Student: The target is the PB1 domain of the Arabidopsis thaliana protein CLMP1: WRPLKFVYDHDIRLGQMPVNCRFKELREIVSSRFPSSKAVLIKYKDNDGDLVTITSTAELKLAESAADCILTKEPDTDKSDSVGMLRLHVVDV

The starting antibody Fv is: VH: QITLKESGPTLVKPTQTLTLTCTFSGFSLSSDGVYISWIRQPPGKALEWLALIDFEDEKSNNPSLKSRLTVTKDTSKNQVVLTMTNMDPVDTATYYCARGRIFQGLDYWGQGTLVTVSS VL: DIQMTQSPSSLSTSVGDRVTITCRASQGIEKELAWYQQKPGKAPKLLIYEASNLKSGVASRFSGSGSGTDFTFTISSLQPEDVATYFCQQNISYRFTFGQGTKLEIK

The two are predicted to dock like this:
Amino acid sequence: WRPLKFVYDHDIRLGQMPVNCRFKELREIVSSRFPSSKAVLIKYKDNDGDLVTITSTAELKLAESAADCILTKEPDTDKSDSVGMLRLHVVDV
Amino acid sequence: QITLKESGPTLVKPTQTLTLTCTFSGFSLSSDGVYISWIRQPPGKALEWLALIDFEDEKSNNPSLKSRLTVTKDTSKNQVVLTMTNMDPVDTATYYCARGRIFQGLDYWGQGTLVTVSS
Amino acid sequence: DIQMTQSPSSLSTSVGDRVTITCRASQGIEKELAWYQQKPGKAPKLLIYEASNLKSGVASRFSGSGSGTDFTFTISSLQPEDVATYFCQQNISYRFTFGQGTKLEIK
């Protein structure tokens, strides 16, 4: 399981997804964490600091790759958990 | 062995700024999913969460206290510092720092320090 | 914010009795709920995380259940050392909130 941070407005909510999560499943997780939300976009921050919308499982894998790249380059990081946290921005349409 | 200890003044006058330091050992605040949280408890009352800072330098403050709270960390010193401005007698409480990991709750707590706000 | 409401506020019962404490969240928190025990003059101690997972070293008479908004904490057979105040806490949000506490006493 991969831990998730969902950033919405001034709130951070936590979640988890399977390592091979599909985008449809991610949207269901977002709906459960923000039950009052209607339509939202899910975005990640790429290595250039730009917010990129996730619309498919392929794009979700790009977000995971970006998160894993940062984790493996931390000089003081213990080698314990191999699956890093994924930070996702939840934005109203 | 994981330990946390709160230090700082035990008596503060109204309007002053409180600065508390949490000194910890036995873990790194850089480890995945780790955070330090500040919690207070007025005598005989419920626990109130104040603030946290996590392994990614993500910060969160209790919105009912608005901008009165600042939390910072110094991983080289194994310290987290809470600053709380404009203290009032209603802020008299035991202040705790506690460690947690995401999804696992606050598994290690300091002993707490009683801070009295009085003229 | 997510409000946590505990019931009852206090409870007095006998050694050996089953104790049940409930916690209700103002919105869905899935399983991200912890239970703490606090004895007088001491810091809280984590007993249960993710609604039902017993922390290592915690006695098996303690258990938790629930998901969504309704959660239950149970002591299967009350022991004298279980006299304490019990708190629930949601940690689905980095704006943690605690229930008001349940003071448990022995008759």

All structures and binding effects here, however plausible, are predictions rather than measurements.

Is it correct to say that VH E56D, numbering sequentially along each chain, outperforms the starting design?

Tutor: No, predicted binding is on par, so the start stays. In CDR-H2, glutamate and the shorter aspartate both form a salt bridge with target Lys5.

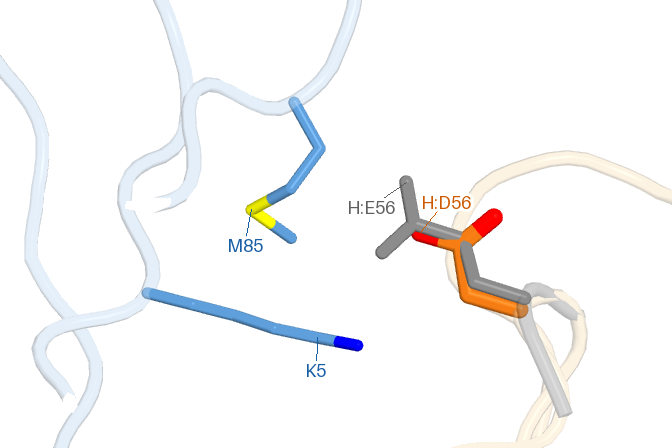
VH E56D near target Lys5 and Met85, with the old side chain gray, the new one orange and target residues blue. Here and below, any dashes link polar atoms that lie close in one sampled model; only those that persist from model to model count as bonds in the text.

Student: Does VL E30D make the binder stick better?

Tutor: Yes, it improves predicted binding and is carried forward. This CDR-L1 residue keeps its salt bridge with target Arg33 but no longer packs against it. The charge pairing seems to matter more than the extra contact from the longer side chain.

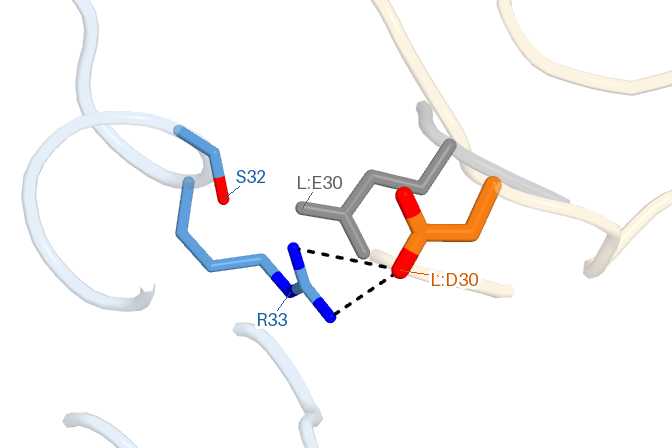
VL E30D with target Ser32 and Arg33.

Student: I'm thinking about VL S93I. Worth it?

Tutor: Probably not; binding is predicted to fall sharply. In CDR-L3, serine hydrogen-bonds to target Asp11 and rests against target Arg13. Isoleucine still meets the arginine but has no hydroxyl for the bond, and VL Gln27 loses its own hydrogen bond to that arginine. A branched side chain may fit poorly here.

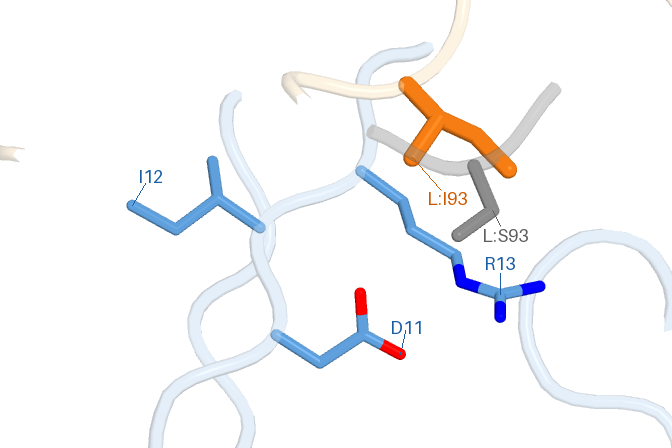
VL S93I with target Asp11, Ile12 and Arg13.

Student: Does VL S93N outperform the best design so far?

Tutor: No, it is predicted to do far worse. Asparagine is polar, like serine, but the modelled complex is too uncertain to say what becomes of the serine's contacts.

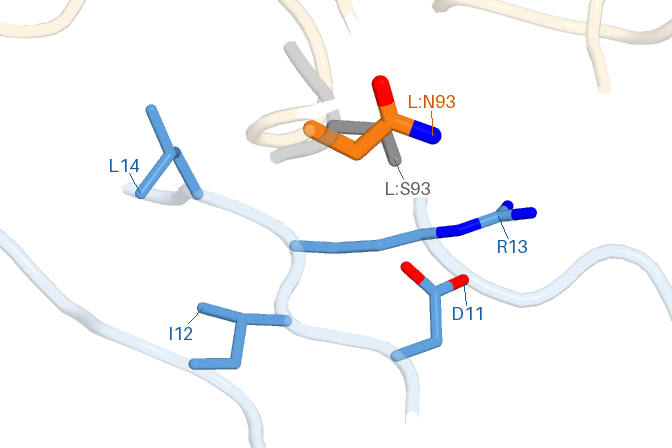
VL S93N with target Asp11, Ile12, Arg13 and Leu14.

Student: With VL Asp30 now in place, does VH E56D strengthen binding?

Tutor: No, this time it makes predicted binding worse. Glutamate forms a salt bridge with target Lys5, whereas aspartate now hardly reaches it. Given the earlier tie, the shorter acid may be at the limit of its range. VH Glu56 stays.

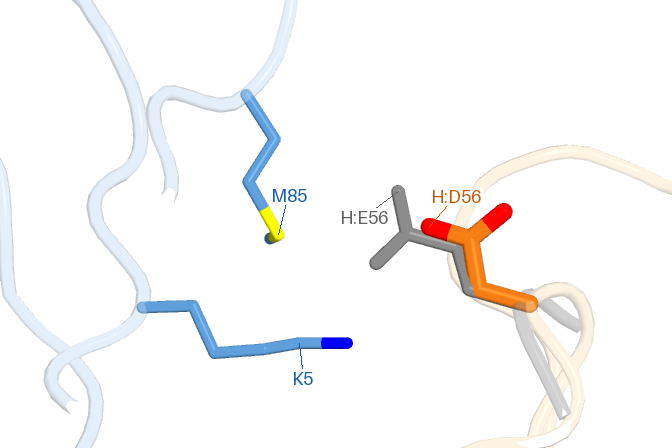
VH E56D with target Lys5 and Met85.

Student: Would VH E58Y be worthwhile?

Tutor: Probably not; a large drop in binding is expected. This CDR-H2 glutamate pairs with both Lys5 and Arg87 of the target and lies against its Ile12. Tyrosine retains only the Ile12 contact. Losing the charge is the likely cause, even though VH Glu56 picks up a bridge to target Arg87.

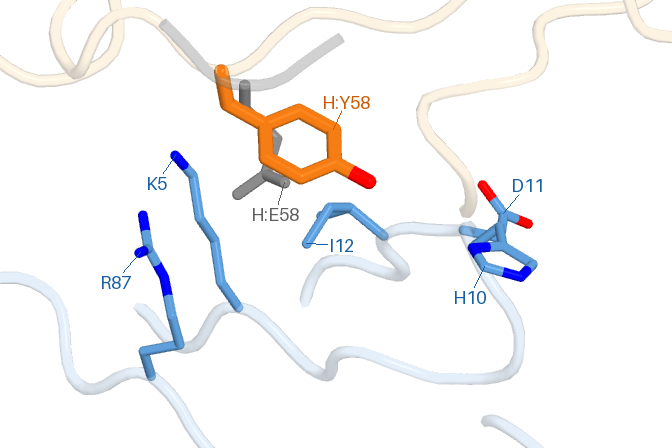
VH E58Y with target Lys5, Ile12 and Arg87.

Student: Is it fair to say that VH D32Y beats the best design so far?

Tutor: Yes, slightly, in predicted binding, and it is kept. The CDR-H1 aspartate has no consistent partner, while tyrosine leans on target Met85 and hydrogen-bonds to its backbone. Either those contacts or the removal of the acid could account for the small gain.

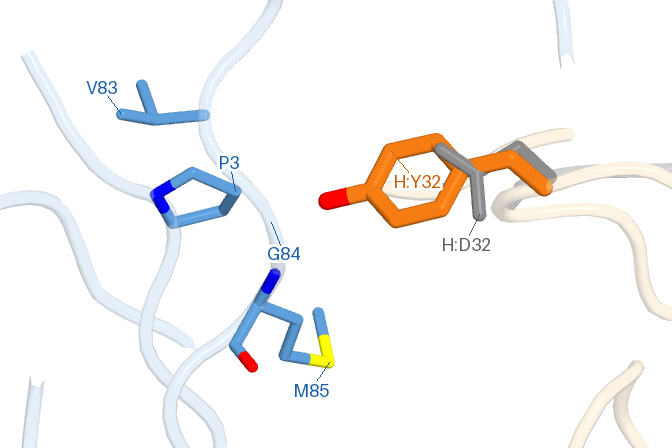
VH D32Y with target Pro3, Val83, Gly84 and Met85.

Student: On the other chain, does VL E32Q tighten binding?

Tutor: No, modelled binding stays roughly where it was, and the mutation is not kept. This CDR-L1 glutamate only grazes target Gln16, and glutamine makes no lasting contact, so the charge appears to contribute little.

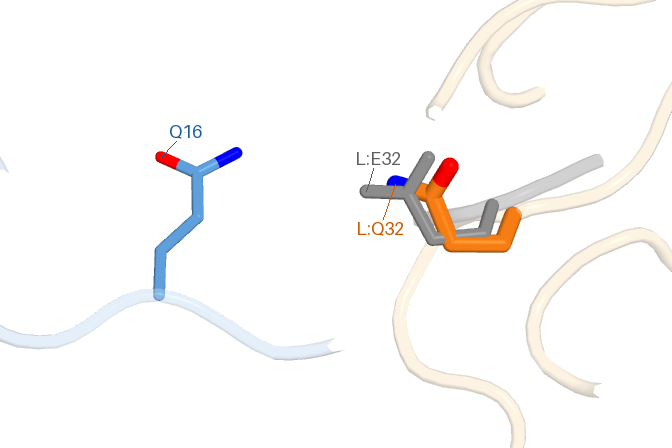
VL E32Q with target Gln16.

Student: What about VH Y32G? Worth making?

Tutor: Not for binding; no real change is expected. Glycine gives up both contacts with target Met85, while VH Phe55 and Glu56 come to rest against that residue. They may compensate, or the ring may add little in the first place. VH Tyr32 stays.

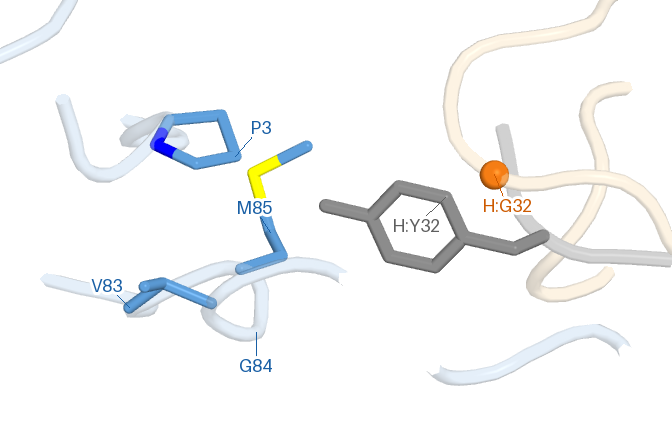
VH Y32G with target Pro3, Val83, Gly84 and Met85.

Student: Is it correct that VL S93Y outperforms the best design so far?

Tutor: No, its predicted binding is far weaker. In the current design, the serine simply packs against target Arg13, without the earlier bond to target Asp11. Tyrosine keeps that packing and adds hydrogen bonds to the target's Arg13 and Arg33 backbone, while VL Gln27 loses its bond to target Arg13. The contacts don't readily explain so large a drop.

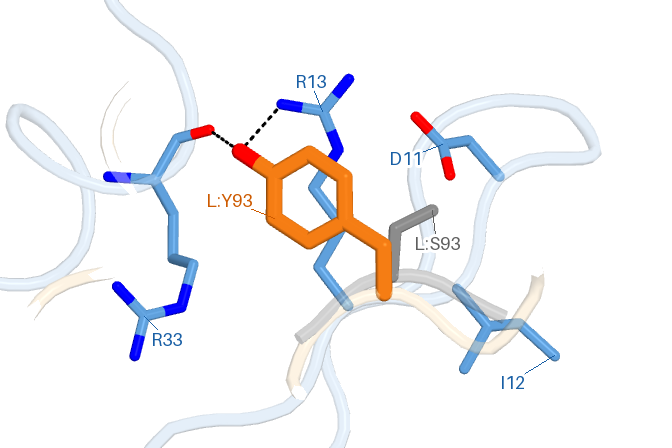
VL S93Y with target Asp11, Ile12, Arg13 and Arg33.

Student: Does VL S93W help the binder hold on?

Tutor: No, it weakens computed binding. Tryptophan touches target Arg33 as well as Arg13, but VH Tyr32 loses target Met85 and VH Phe103 loses target Pro3. Every replacement tried for this serine is larger and fares worse, which suggests limited room, although the penalty does not track size.

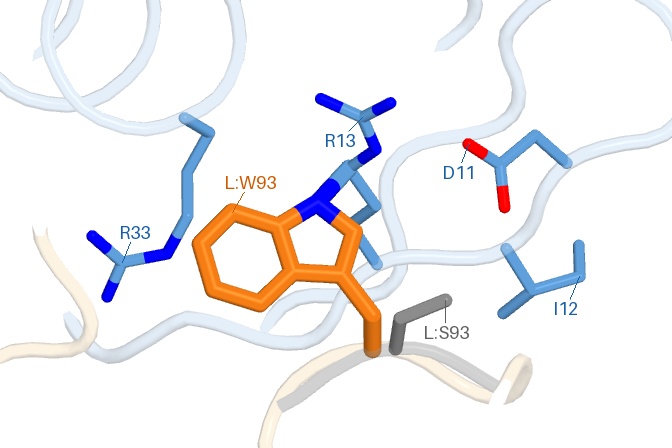
VL S93W with target Asp11, Ile12, Arg13 and Arg33.

Student: I'm considering VL Y94R. Is it worth it?

Tutor: Probably not; binding is predicted to fall. This CDR-L3 tyrosine lies against the target's strand residues Lys5, Ile12 and Leu14, and pairs backbone to backbone with Ile12. Arginine keeps the Ile12 and Leu14 contacts but puts a positive charge beside the lysine, which probably repels it. VL Ile92 also loses its backbone hydrogen bond with target Leu14.

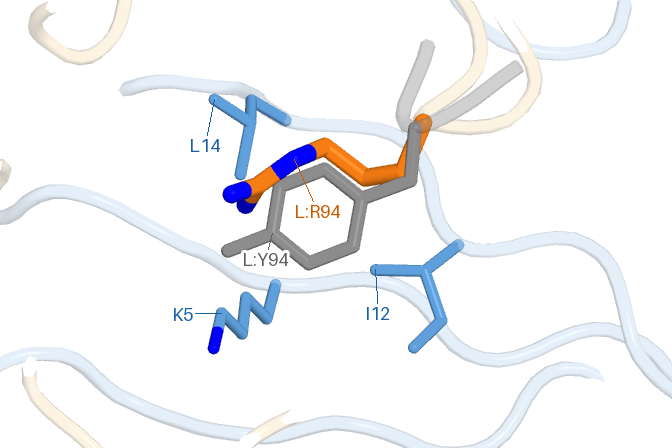
VL Y94R with target Lys5, Ile12 and Leu14.

Student: Does the VH I102F variant outdo the best design so far?

Tutor: No, the two are predicted to bind about equally, so isoleucine stays. Both side chains pack against target Leu14 from CDR-H3. Phenylalanine also reaches target Met85, but VH Tyr32 loses its hold there, so the changes may cancel.

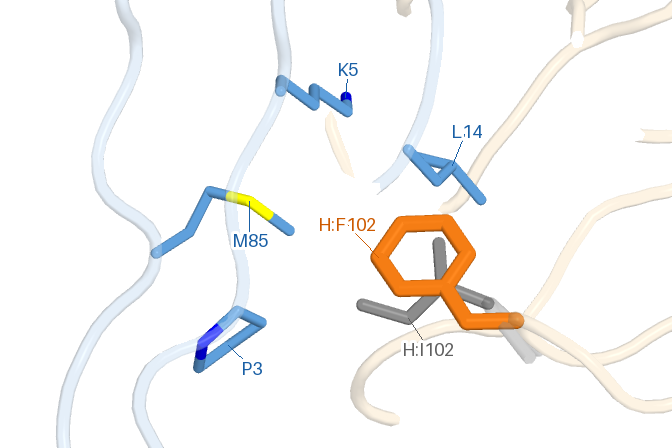
VH I102F with target Pro3, Lys5, Leu14 and Met85.

Student: Does VH E58D make the binder stick better?

Tutor: Yes, predicted binding improves, and it joins VL E30D and VH D32Y in the best design so far. Aspartate preserves the salt bridges with target Lys5 and Arg87 and the contact with target Ile12, while VL Arg95 now meets target Asp11. A shorter acid may lose less freedom on binding, but its own contacts don't explain the gain.

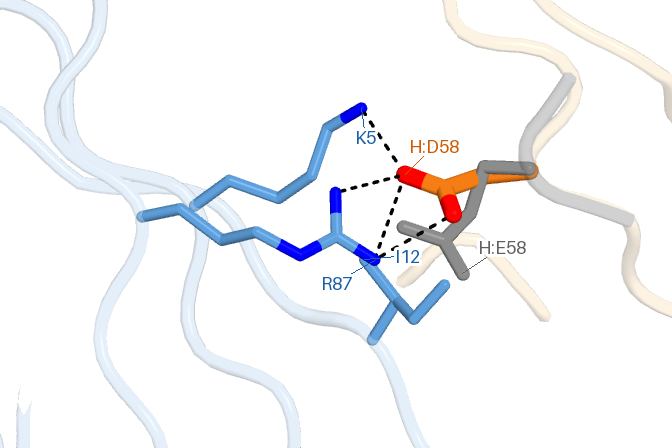
VH E58D with target Lys5, Ile12 and Arg87.

Student: And VH D58W, is that worth a trial?

Tutor: Probably not; binding is predicted to drop steeply. Tryptophan lies against target Val7 and Ile12 but forfeits both salt bridges. As with tyrosine here, aromatic packing seems a poor substitute for an acid beside two positive charges.

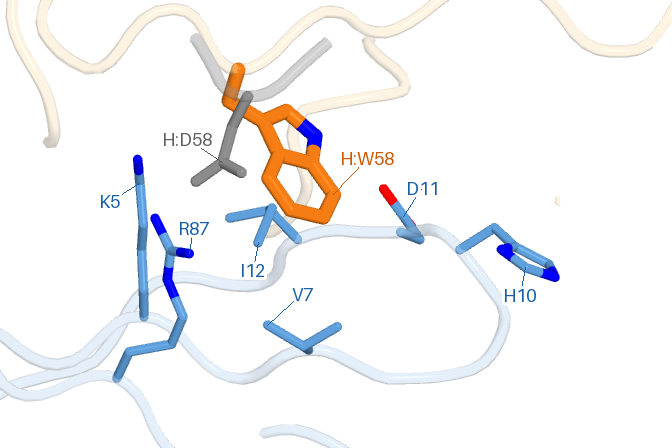
VH D58W with target Lys5, Val7, Ile12 and Arg87.

Student: With VH Asp58 in place, is it correct to say that VH I102F comes out ahead?

Tutor: No, it is predicted to underperform. Where isoleucine touches only target Leu14, phenylalanine also meets target Lys5 and Met85, and VL Tyr94 loses its contact with that lysine. The ring may disturb the arrangement around the lysine, which it does not touch in the earlier trial.

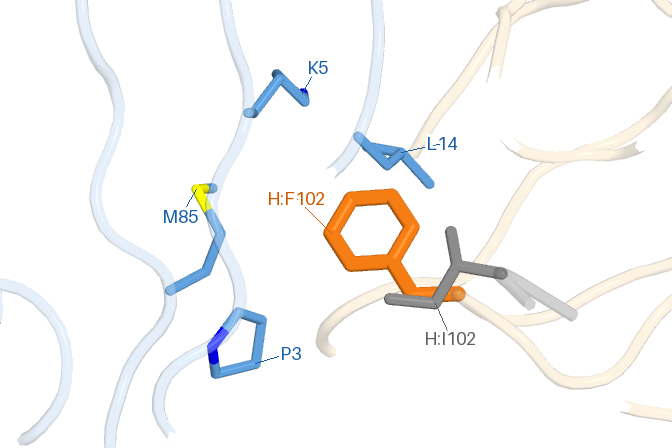
VH I102F with target Pro3, Lys5, Leu14 and Met85.

Student: Does VL N91L improve binding?

Tutor: No, expected binding is about the same, and asparagine stays. Either side chain at this CDR-L3 position only brushes target Leu14, so the added hydrophobic surface probably has little to pack against.

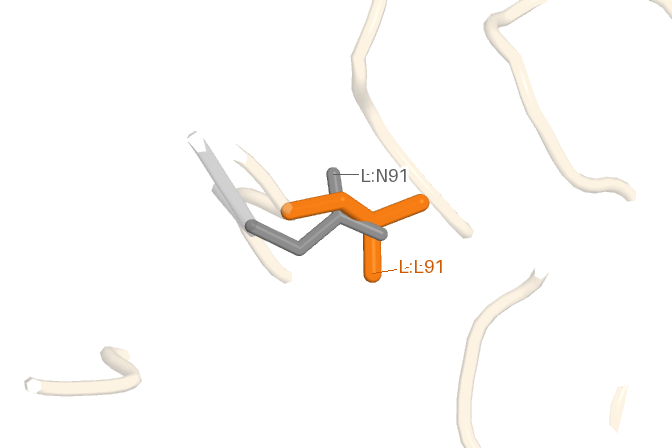
VL N91L, with no target residue close enough to be drawn.

Student: Which design is best overall?

Tutor: The one carrying VH D32Y, VH E58D and VL E30D. It is predicted to bind far better than the start, with a confidently modelled interface.

Its sequence is: VH: QITLKESGPTLVKPTQTLTLTCTFSGFSLSSYGVYISWIRQPPGKALEWLALIDFEDDKSNNPSLKSRLTVTKDTSKNQVVLTMTNMDPVDTATYYCARGRIFQGLDYWGQGTLVTVSS VL: DIQMTQSPSSLSTSVGDRVTITCRASQGIDKELAWYQQKPGKAPKLLIYEASNLKSGVASRFSGSGSGTDFTFTISSLQPEDVATYFCQQNISYRFTFGQGTKLEIK

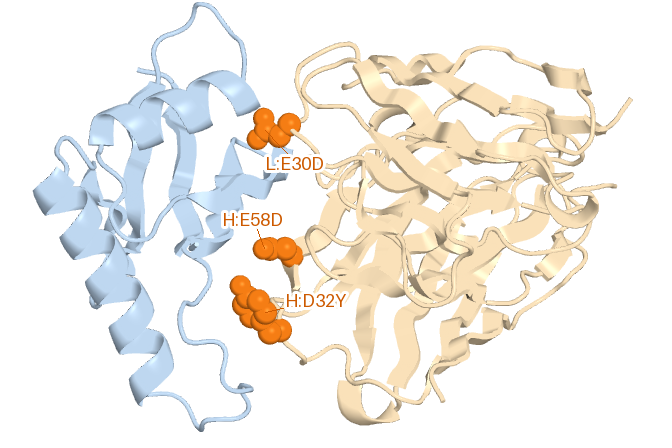
The final complex, with the target pale blue, the binder pale orange and the side chains that differ from the start as orange spheres.

Student: So what does this target want from a binder?

Tutor: The predictions favor acids facing its positive charges. VH Asp54, Glu56 and Asp58 gather around target Lys5, with VH Asp58 also bridging to target Arg87, while VL Asp30 pairs with Arg33 on the target's helix. The preferred length depends on the site: aspartate at VH 58 and VL 30, glutamate at VH 56.

They also favor hydrophobic cover for the target's strands. VH Ile102 and Phe103 and VL Ile92 and Tyr94 all meet target Leu14, and the two VL residues add backbone hydrogen bonds to target Leu14 and Ile12, respectively. VH Asp54, VH Phe103 and VL Ile92 are never varied, so their roles rest on modelled contacts alone. VH 32 accepts tyrosine or glycine, and the mutations at VL 32 and VL 91 make little difference.

For predicted binding, keep the small serine at VL 93, and avoid aromatic rings at VH 58, a positive charge at VL 94, and phenylalanine at VH 102, which at best ties with isoleucine despite touching more of the target.